# An antibody Fv against an excisionase-family DNA-binding protein

The starting design is an antibody Fv set against an excisionase-family DNA binding domain-containing protein from Gammaproteobacteria. Its heavy chain (HC) covers a helical face, while its light chain (LC) lies mainly along the target's N-terminal stretch. Every structure and outcome here is a prediction, with no measured affinity behind it.

Target: MVDILNQIAQGNAASPVPSHAELTTQQAADLLNVSRPFVVKQLEAGAIPFYKVGRHRRVRFSDLMAYRDQLDQRTAEAADELAAQAQAMGLGD

Starting design: VH: QVQLVQSGAEVKKPGESLKISCKGSGYTFASYIIGWVRQKPGKGLEWVGIILPVLSFIRYSPSFQGLVTFSADKSSSTAYLQWSSLQASDTAIYYCARYRYQGSGFIMDVWGQGTTVTVSS VL: QSVLTQPPSASGTPGQRVTISCSGGSSIIASLAINWYQQLPATAPKLLIYNNNKRPSGVSDRFSGSKSGTSASLAISGLQSVDEADYFCAAIDDSLLAALFGGGTKLTVL

The two are predicted to dock like this:
């Protein structure tokens, strides 16, 4: 059972790409489709958890995806509010 | 709105090559993981592996390592699954599915319709 | 062999409640979010339950999920003939992103 996960980890041990669990700030920016400075601002503001490996900031893939999920929810809520506001003003039909 | 559309059914002979496609629309294709899943006739679902196009990150299930190749074309929002030499045991339906983080974990929230691959002499 | 174990079949009559179990090693069931997929005949799987007990938008509240210890369960209340399908439990490891599927349960509505 757990052996399958261990086999997958061992079978991919020589992958040239960093583990998905440890993203650089540039990889995080690419995934969010934003600039690297924007990501660094989010890290410094505490909006995205991070840790250091040596001098380098690292972001866990799942933490970045949780952040993206939160952004998607806020965008959906903002769109719903704009639709409700437009309807209250008689703009929506 | 979010869709994955796969290429049509294939009938092949052993030893032939094949490349099937999975085109995404309605979202930022390159930024999401695409998983490949095999289903042999009358059997369950088997994880084949994943690709994350924006990072060129690929991971294969050990059962498929060396047997298939993943690739993607970010400009056309298309992922590919490829065999260099098909065998009869490759006869199956192949699905692509989008990974998404939802709540506290990953899910496969959108699935392609599947590509039926039949390999027989 | 499947890492997650399901009964190969289940059955019920219209209106009844049916449960489908999913068991695995204690570390898998306890540590990973369990998802459920419905596969209607000749169709692609569809997400039915995620994060053990959450329903996506558009999924009937007749479907519910739970997890306890080393077991997860899908329940279908008010059984209907359209519920006749294969049901798969699944988990995705959030470090390796490998998907683990149960062997599937074929539900027959009698």
């Amino acid at each position: 059972m757990v052996d399958i996960l261990n086999q997958i980890a061992q079978g991919n041990a020589a992958s040239p790409v960093p583990s998905h669990a440890e993203l650089t700030t540039q990889q995080a920016a690419d995934l969010l489709n934003v600039s690297r400075p924007f990501v660094v601002k989010q890290l410094e503001a505490g909006a995205i958890p991070f840790y250091k490996v040596g001098r380098h900031r690292r972001v866990r893939f799942s933490d970045l995806m949780a952040y993206r999920d939160q952004l998607d929810q806020r965008t959906a809520e903002a769109a719903d509010e704009l639709a409700a506001q437009a309807q209250a003003m008689g703009l929506g039909d | 709105q979010v869709q994955l559309v796969q290429s049509g059914a294939e009938v092949k002979k052993p030893g032939e090559s094949l490349k099937i496609s999975c085109k995404g629309s309605g979202y930022t294709f390159a930024s999401y993981i695409i998983g490949w899943v095999r289903q042999k006739p009358g059997k369950g679902l088997e994880w084949v592996g994943i690709i994350l196009p924006v990072l060129s990150f690929i991971r294969y299930s050990p059962s498929f390592q060396g047997l298939v190749t993943f690739s993607a074309d970010k400009s056309s929002s298309t992922a590919y699954l490829q065999w260099s030499s098909l065998q009869a045991s490759d006869t199956a339906i192949y699905y692509c599915a989008r990974y998404r983080y939802q709540g506290s974990g990953f899910i496969m929230d959108v699935w392609g319709q599947g590509t039926t691959v039949t390999v027989s002499s | 062999q499947s890492v997650l174990t399901q009964p190969p079949s289940a059955s019920g009559t219209p209106g009844q409640r049916v449960t489908i179990s999913c068991s695995g090693g204690s570390s898998i069931i306890a540590s990973l979010a369990i998802n459920w997929y419905q596969q209607l005949p000749a169709t692609a799987p569809k997400l039915l339950i995620y994060n053990n007990n959450k329903r996506p938008s558009g999924v009937s509240d007749r479907f519910s999920g739970s997890k306890s210890g080393t077991s997860a369960s899908l329940a279908i209340s008010g059984l209907q003939s359209v519920d006749e399908a294969d049901y798969f439990c699944a988990a995705i490891d959030d470090s390796l992103l490998a998907a683990l599927f149960g062997g599937g349960t074929k539900l027959t509505v009698l």

Numbering is sequential along each chain, and residues without an HC or LC label belong to the target. HC CDR-H2 rests against Q27, D30 and L31, CDR-H1 reaches R68, and CDR-H3 meets F61, S62, M65 and D69. LC CDR-L3 contacts L5, I8 and H20. Each trial is compared with the parent sequence, the best design up to that point.

## CDR-H1 and CDR-H2

Trial 1 changes HC Y to Q at position 32 and HC R to Q at position 59, which produces weaker predicted binding. HC Y32 lies against R68, and HC R59 contacts N12 and hydrogen-bonds to H20. The glutamines keep only a slight touch on N12, and the binder shifts. Either change could be responsible.

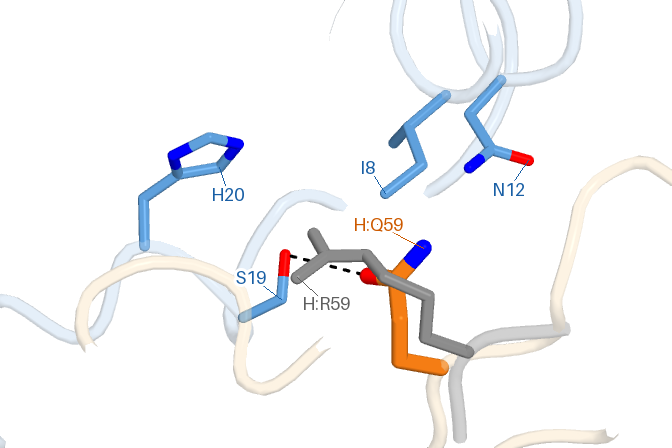
HC R to Q at position 59 is shown with I8, N12, S19 and H20, with the old side chain gray, the new one orange and target residues blue. Dashes in these pictures mark polar contacts in a single prediction; the text follows the consensus of the predictions, so the two can differ.

Trial 2 combines HC Y to P at position 32 with HC R to Q at position 59. This variant is predicted to be a far weaker binder than the parent sequence. It cannot be placed reliably on the target. Only proline distinguishes it from trial 1, suggesting that CDR-H1 tolerates a constrained backbone poorly here.

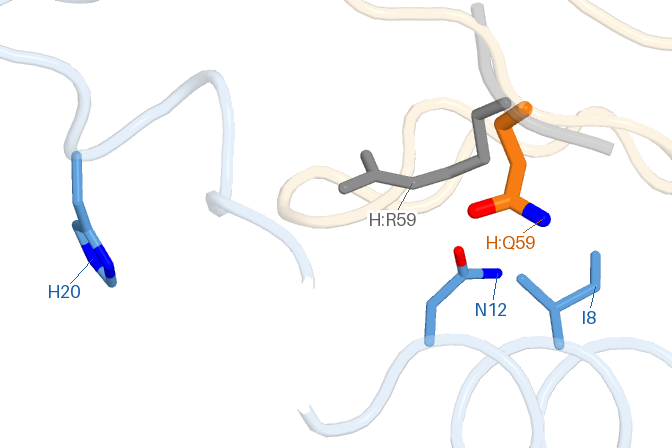
HC R to Q at position 59 is shown with I8, N12 and H20.

Trial 3 changes HC I to L at position 33 and HC L to K at position 55. Predicted affinity is greatly diminished. The original residues contact F61 and the Q27/L31 patch, respectively, and the variant has no dependable binding mode. A charge beside nonpolar L31 may be costly, though the reshaped side chain at F61 could also matter.

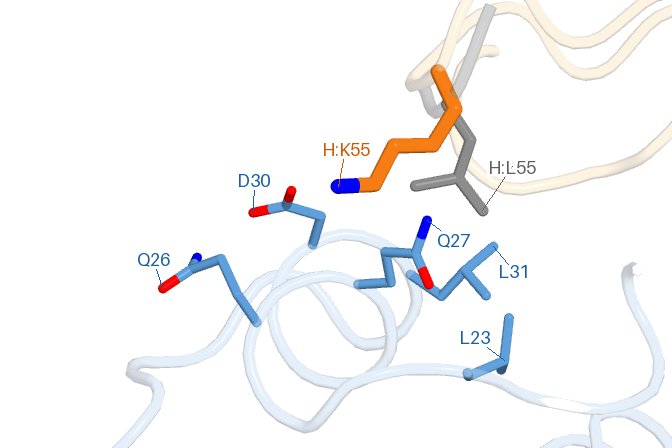
HC L to K at position 55, overlaid on the parent pose, is shown with Q27, D30 and L31.

## The CDR3 loops and their neighbours

Trial 4 changes HC S to D at position 31, HC I to P at 33, HC F to P at 106 and LC L to N at 97. The target is expected to find this a much looser partner. HC S31 hydrogen-bonds to R68 through the backbone, and the other three residues all contact F61. No reliable complex emerges, plausibly because F61 loses so much hydrophobic cover at once.

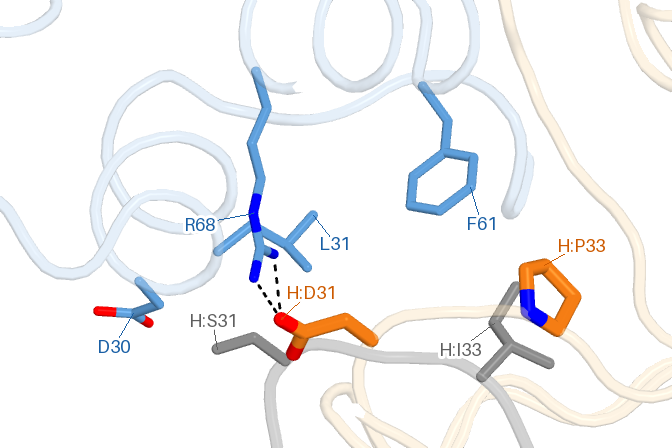
HC S to D at position 31 and I to P at 33 are shown with D30, L31, F61 and R68.

Trial 5 changes HC R to P at position 59, along with LC L to F at 96, A to S at 98 and L to K at 100. The model says this likely diminishes binding. LC F96 lies against S15 and P16, whereas the leucine met L5, I8, A9 and H20. The other three positions lose their contacts, and new CDR-H1 contacts in the shifted complex apparently do not compensate.

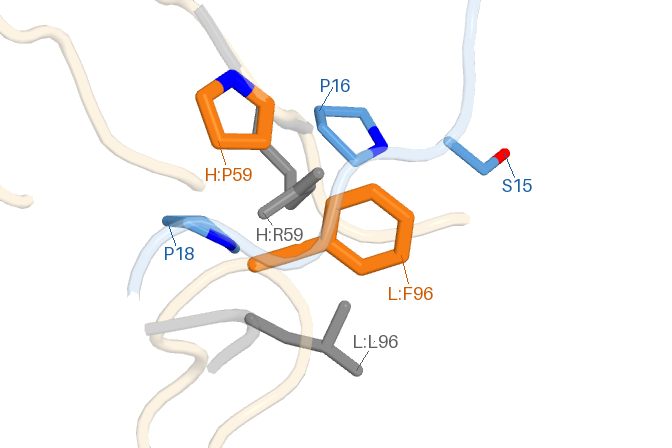
LC L to F at position 96 and HC R to P at 59 are shown with S15, P16 and P18, the parent overlaid on the new pose.

Trial 6 changes HC Q to T at position 102, HC F to N at 106, LC I to V at 28 and LC D to W at 93. The set is predicted to be highly detrimental to binding. Previously, HC F106 covers F61, S62 and M65, LC D93 meets L5, and the other two make little or no contact. The variant's placement is uncertain, but polar asparagine seems a poor match for F61 and M65.

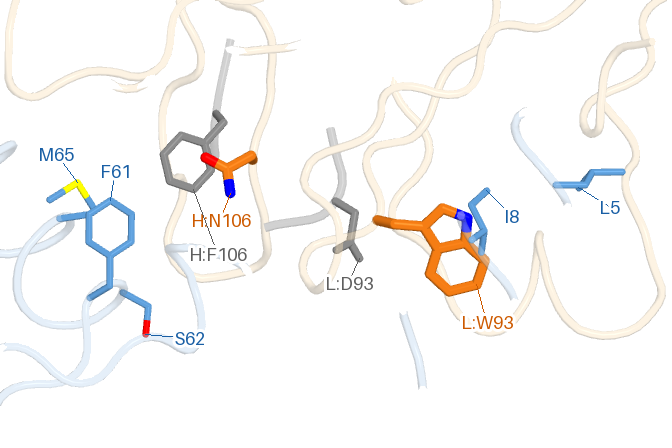
HC F to N at position 106 and LC D to W at 93 are shown with L5, F61, S62 and M65.

Trial 7 pairs HC F to T at position 106 with LC D to G at 94, producing much weaker computed binding. Neither new residue keeps a steady contact. LC D94 only grazed S62, so losing the phenyl ring against F61 and M65 is the likelier cause.

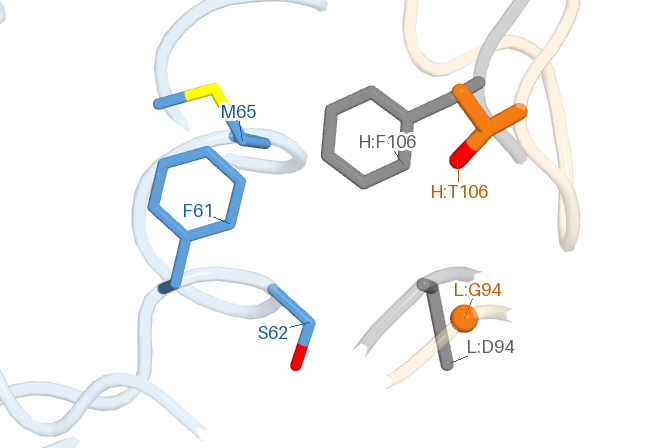
HC F to T at position 106 and LC D to G at 94 are shown with F61, S62 and M65.

Trial 8 changes HC F to Y at position 57, HC R to T at 59, LC L to A at 97 and LC L to W at 100. This variant is the weaker binder in the prediction. As the Fv moves, HC 57 trades V17 for H20, and LC 100 trades L5 for I8. The shortened HC 59 and LC 97 lose their contacts, including the latter's with F61, which may contribute.

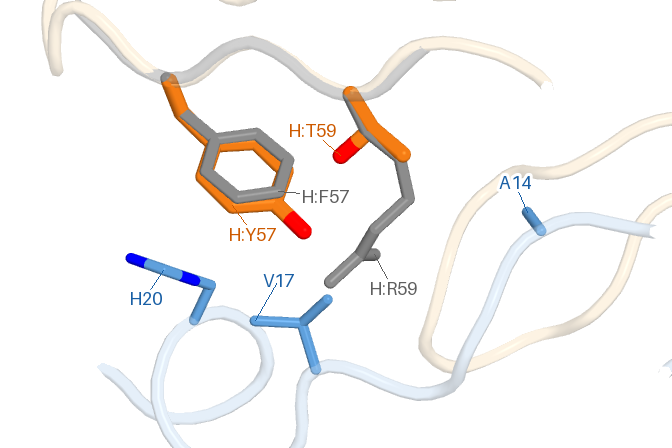
HC F to Y at position 57 and R to T at 59 are shown with A14, V17 and H20, the parent overlaid on the new pose.

Trial 9 changes HC F to P at position 106, along with LC S to D at 27, D to H at 93 and D to N at 94. Predicted affinity falls sharply. No trustworthy arrangement remains to inspect. The LC positions offered little beyond contact with L5, so suspicion again falls on removing the large side chain from F61 and M65.

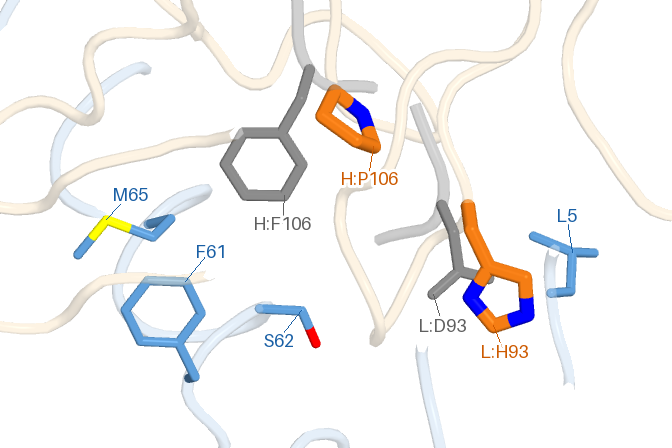
HC F to P at position 106 and LC D to H at 93 are shown with L5, F61, S62 and M65.

## The target's N-terminal stretch

Trial 10 changes HC R to A at position 59 and LC I to Y at 28. The target is expected to find this a tighter partner. HC A59 gives up N12 and H20 and merely brushes S15, while LC Y28 reaches L5, which the isoleucine did not. The Fv resettles, adding a backbone hydrogen bond between LC D94 and S19. Neither change can take sole credit, but the arginine is evidently dispensable here. This becomes the parent sequence.

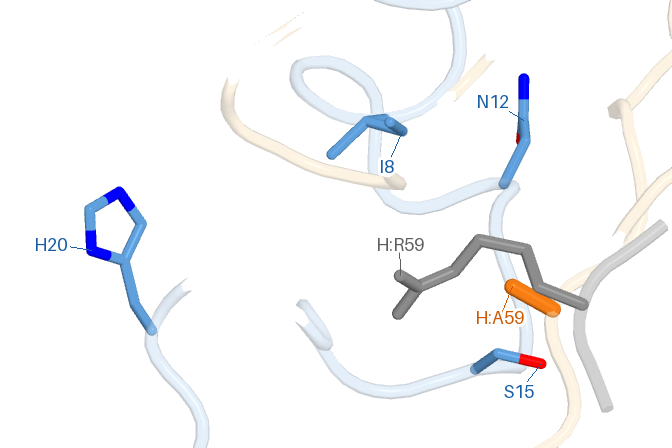
HC R to A at position 59 is shown with I8, N12, S15 and H20.

Trial 11 changes HC F to I at position 57, HC Q to H at 102, LC A to M at 98 and LC L to W at 100. From what the model says, this likely has little effect on binding. HC 57 moves from L23 to H20, and both LC positions stay marginal. HC H102 hydrogen-bonds to D69 and HC R100 gains a salt bridge there, but the bond to S19 disappears. Gains and losses may cancel, and the parent sequence stays.

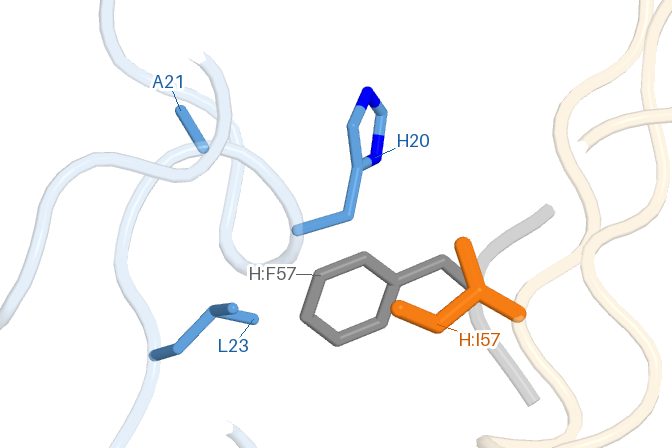
HC F to I at position 57 is shown with H20, A21 and L23.

## The helical face

Trial 12 changes HC L to Q at position 55 and LC S to T at 95. The pair is predicted to be strongly detrimental to binding. LC 95 remains peripheral, while HC Q55 gains a hydrogen bond to Q27 but loses L31. The polar bond seems a poor substitute for hydrophobic contact.

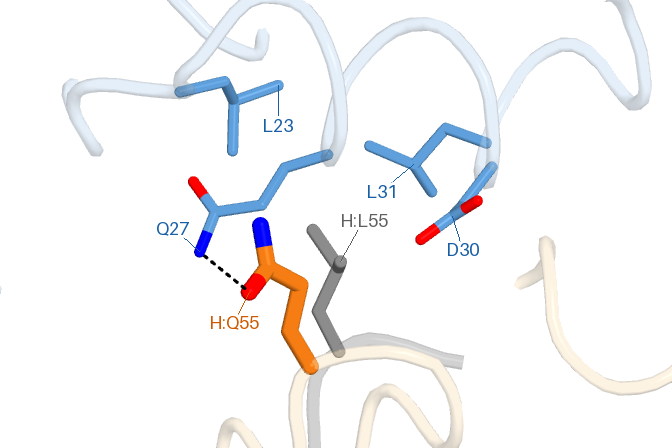
HC L to Q at position 55 is shown with Q27, D30 and L31.

Trial 13 makes four HC changes: Y to E at position 32, L to T at 55, I to T at 58 and F to Y at 106. These produce far weaker modelled binding. The Fv sits differently, with HC E32 hardly reaching R68, HC T55 keeping L31 but losing Q27, and HC T58 out of contact. HC Y106 hydrogen-bonds to D69 and the M65 backbone but leaves F61. Again, new hydrogen bonds seem unable to repay lost packing.

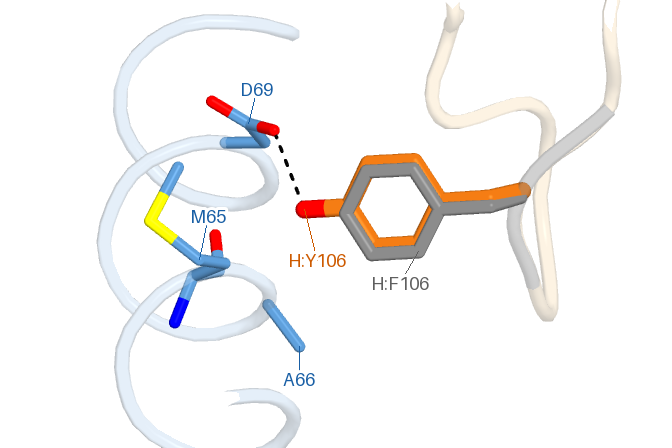
HC F to Y at position 106 is shown with M65, A66 and D69, the parent overlaid on the new pose.

Trial 14 changes HC G to S at position 103 and LC L to I at 97. This variant is predicted to bind about as well as the parent sequence, which is kept. HC S103 preserves the hydrogen bond to D69, as suits a bond made by the backbone. LC I97 fits more closely against P18, S19 and F61, without evident benefit.

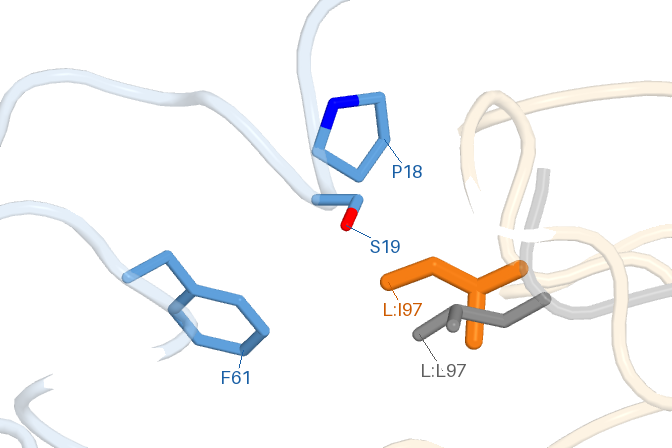
LC L to I at position 97 is shown with P18, S19 and F61.

Trial 15 changes HC Q to R at position 102, HC G to S at 103, HC F to M at 106 and LC L to I at 97. Predicted affinity improves. HC R102 forms a salt bridge with D69, which glutamine only grazed, and flexible, nonpolar HC M106 keeps F61 and M65 covered. HC S103 retains its backbone bond, LC I97 just brushes V17, and LC L96 moves onto F61 and S62. Given trial 14, the gain probably involves arginine, methionine or both. All four changes enter the parent sequence.

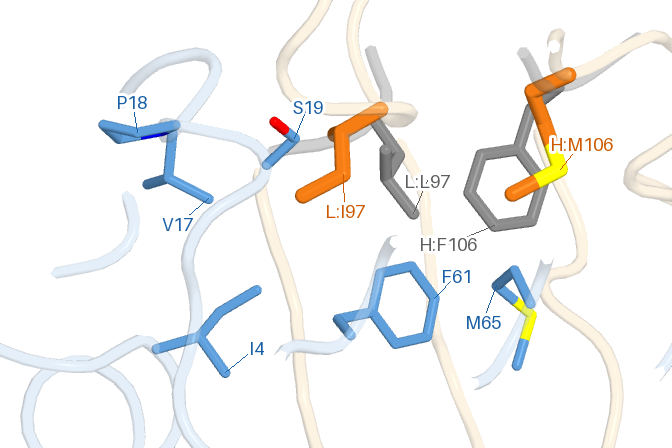
HC F to M at position 106 and LC L to I at 97 are shown with V17, P18, F61 and M65.

Trial 16 changes HC S to K at position 103, HC S to Q at 104, LC D to W at 94 and LC S to L at 95. The target is expected to find this a far looser partner. HC K103 keeps the D69 bond and adds one to Q73, HC 104 stays unengaged, and the bulkier LC residues only skim P18 and S19. HC I33 and LC L96 both leave F61 as the Fv shifts, which may explain the loss.

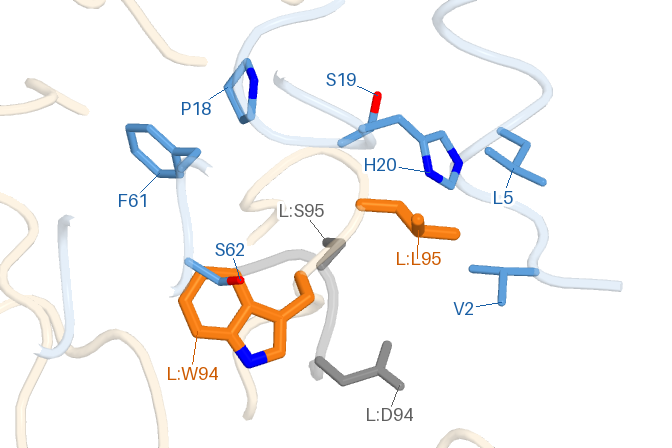
LC S to L at position 95 and D to W at 94 are shown with P18, S19, H20 and F61.

Trial 17 changes HC T to E at position 28 and HC L to Y at 55. The model says this likely weakens binding. HC E28 largely loses threonine's contact with N33. HC Y55 keeps Q27 and L31 and bonds to the Q27 backbone, but neighbouring HC V54 leaves L31, perhaps displaced by the larger ring.

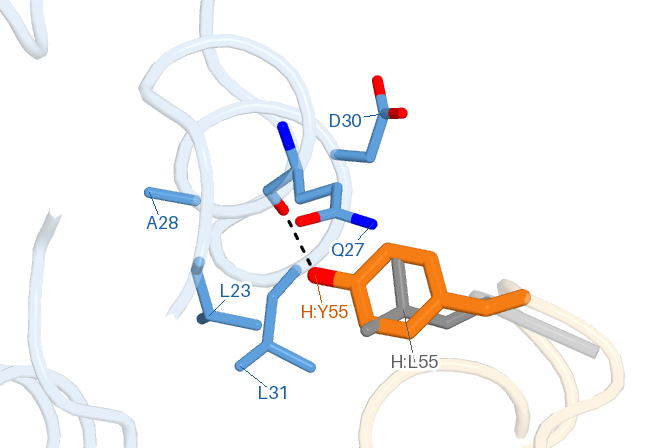
HC L to Y at position 55 is shown with Q27, D30 and L31, the parent overlaid on the new pose.

## The interface as a whole

The best design overall comes from trial 15 and includes the changes of trial 10. It is predicted to bind far better than the start, with moderate confidence in its interface.

Final design: VH: QVQLVQSGAEVKKPGESLKISCKGSGYTFASYIIGWVRQKPGKGLEWVGIILPVLSFIAYSPSFQGLVTFSADKSSSTAYLQWSSLQASDTAIYYCARYRYRSSGMIMDVWGQGTTVTVSS VL: QSVLTQPPSASGTPGQRVTISCSGGSSYIASLAINWYQQLPATAPKLLIYNNNKRPSGVSDRFSGSKSGTSASLAISGLQSVDEADYFCAAIDDSLIAALFGGGTKLTVL

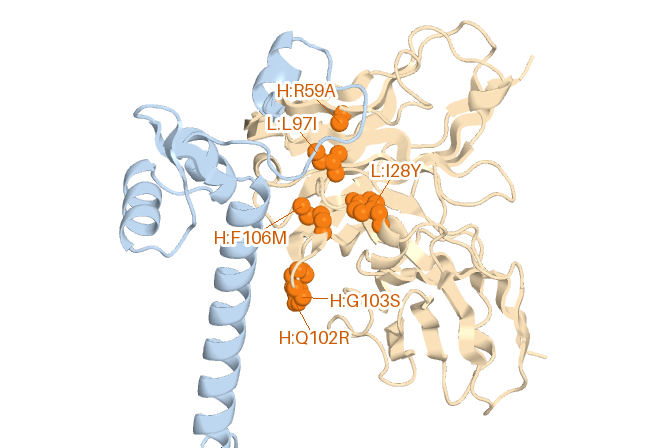
The final complex shows the target in pale blue, the binder in pale orange and side chains that differ from the start as orange spheres.

The predictions favor nonpolar cover on two patches. HC L52, V54 and L55 surround L31, with leucine preferred at 55. HC I33 and LC L96 meet F61, while HC 106 needs a sizeable hydrophobic residue, methionine or phenylalanine, to span F61 and M65. Beside these, HC Y101 lies along the helix at M65 and A66, and HC Y32 rests against R68.

At the acidic edge, the favored design pairs HC R102 with D69 and HC R100 with D72, while glycine or serine at HC 103 supplies a backbone bond. Alanine at HC 59 and tyrosine at LC 28 are favored as a pair. Although most changes were tried in groups, the predictions argue against prolines at these contacts, small or polar residues at HC 106, and trading hydrophobic contact for a hydrogen bond.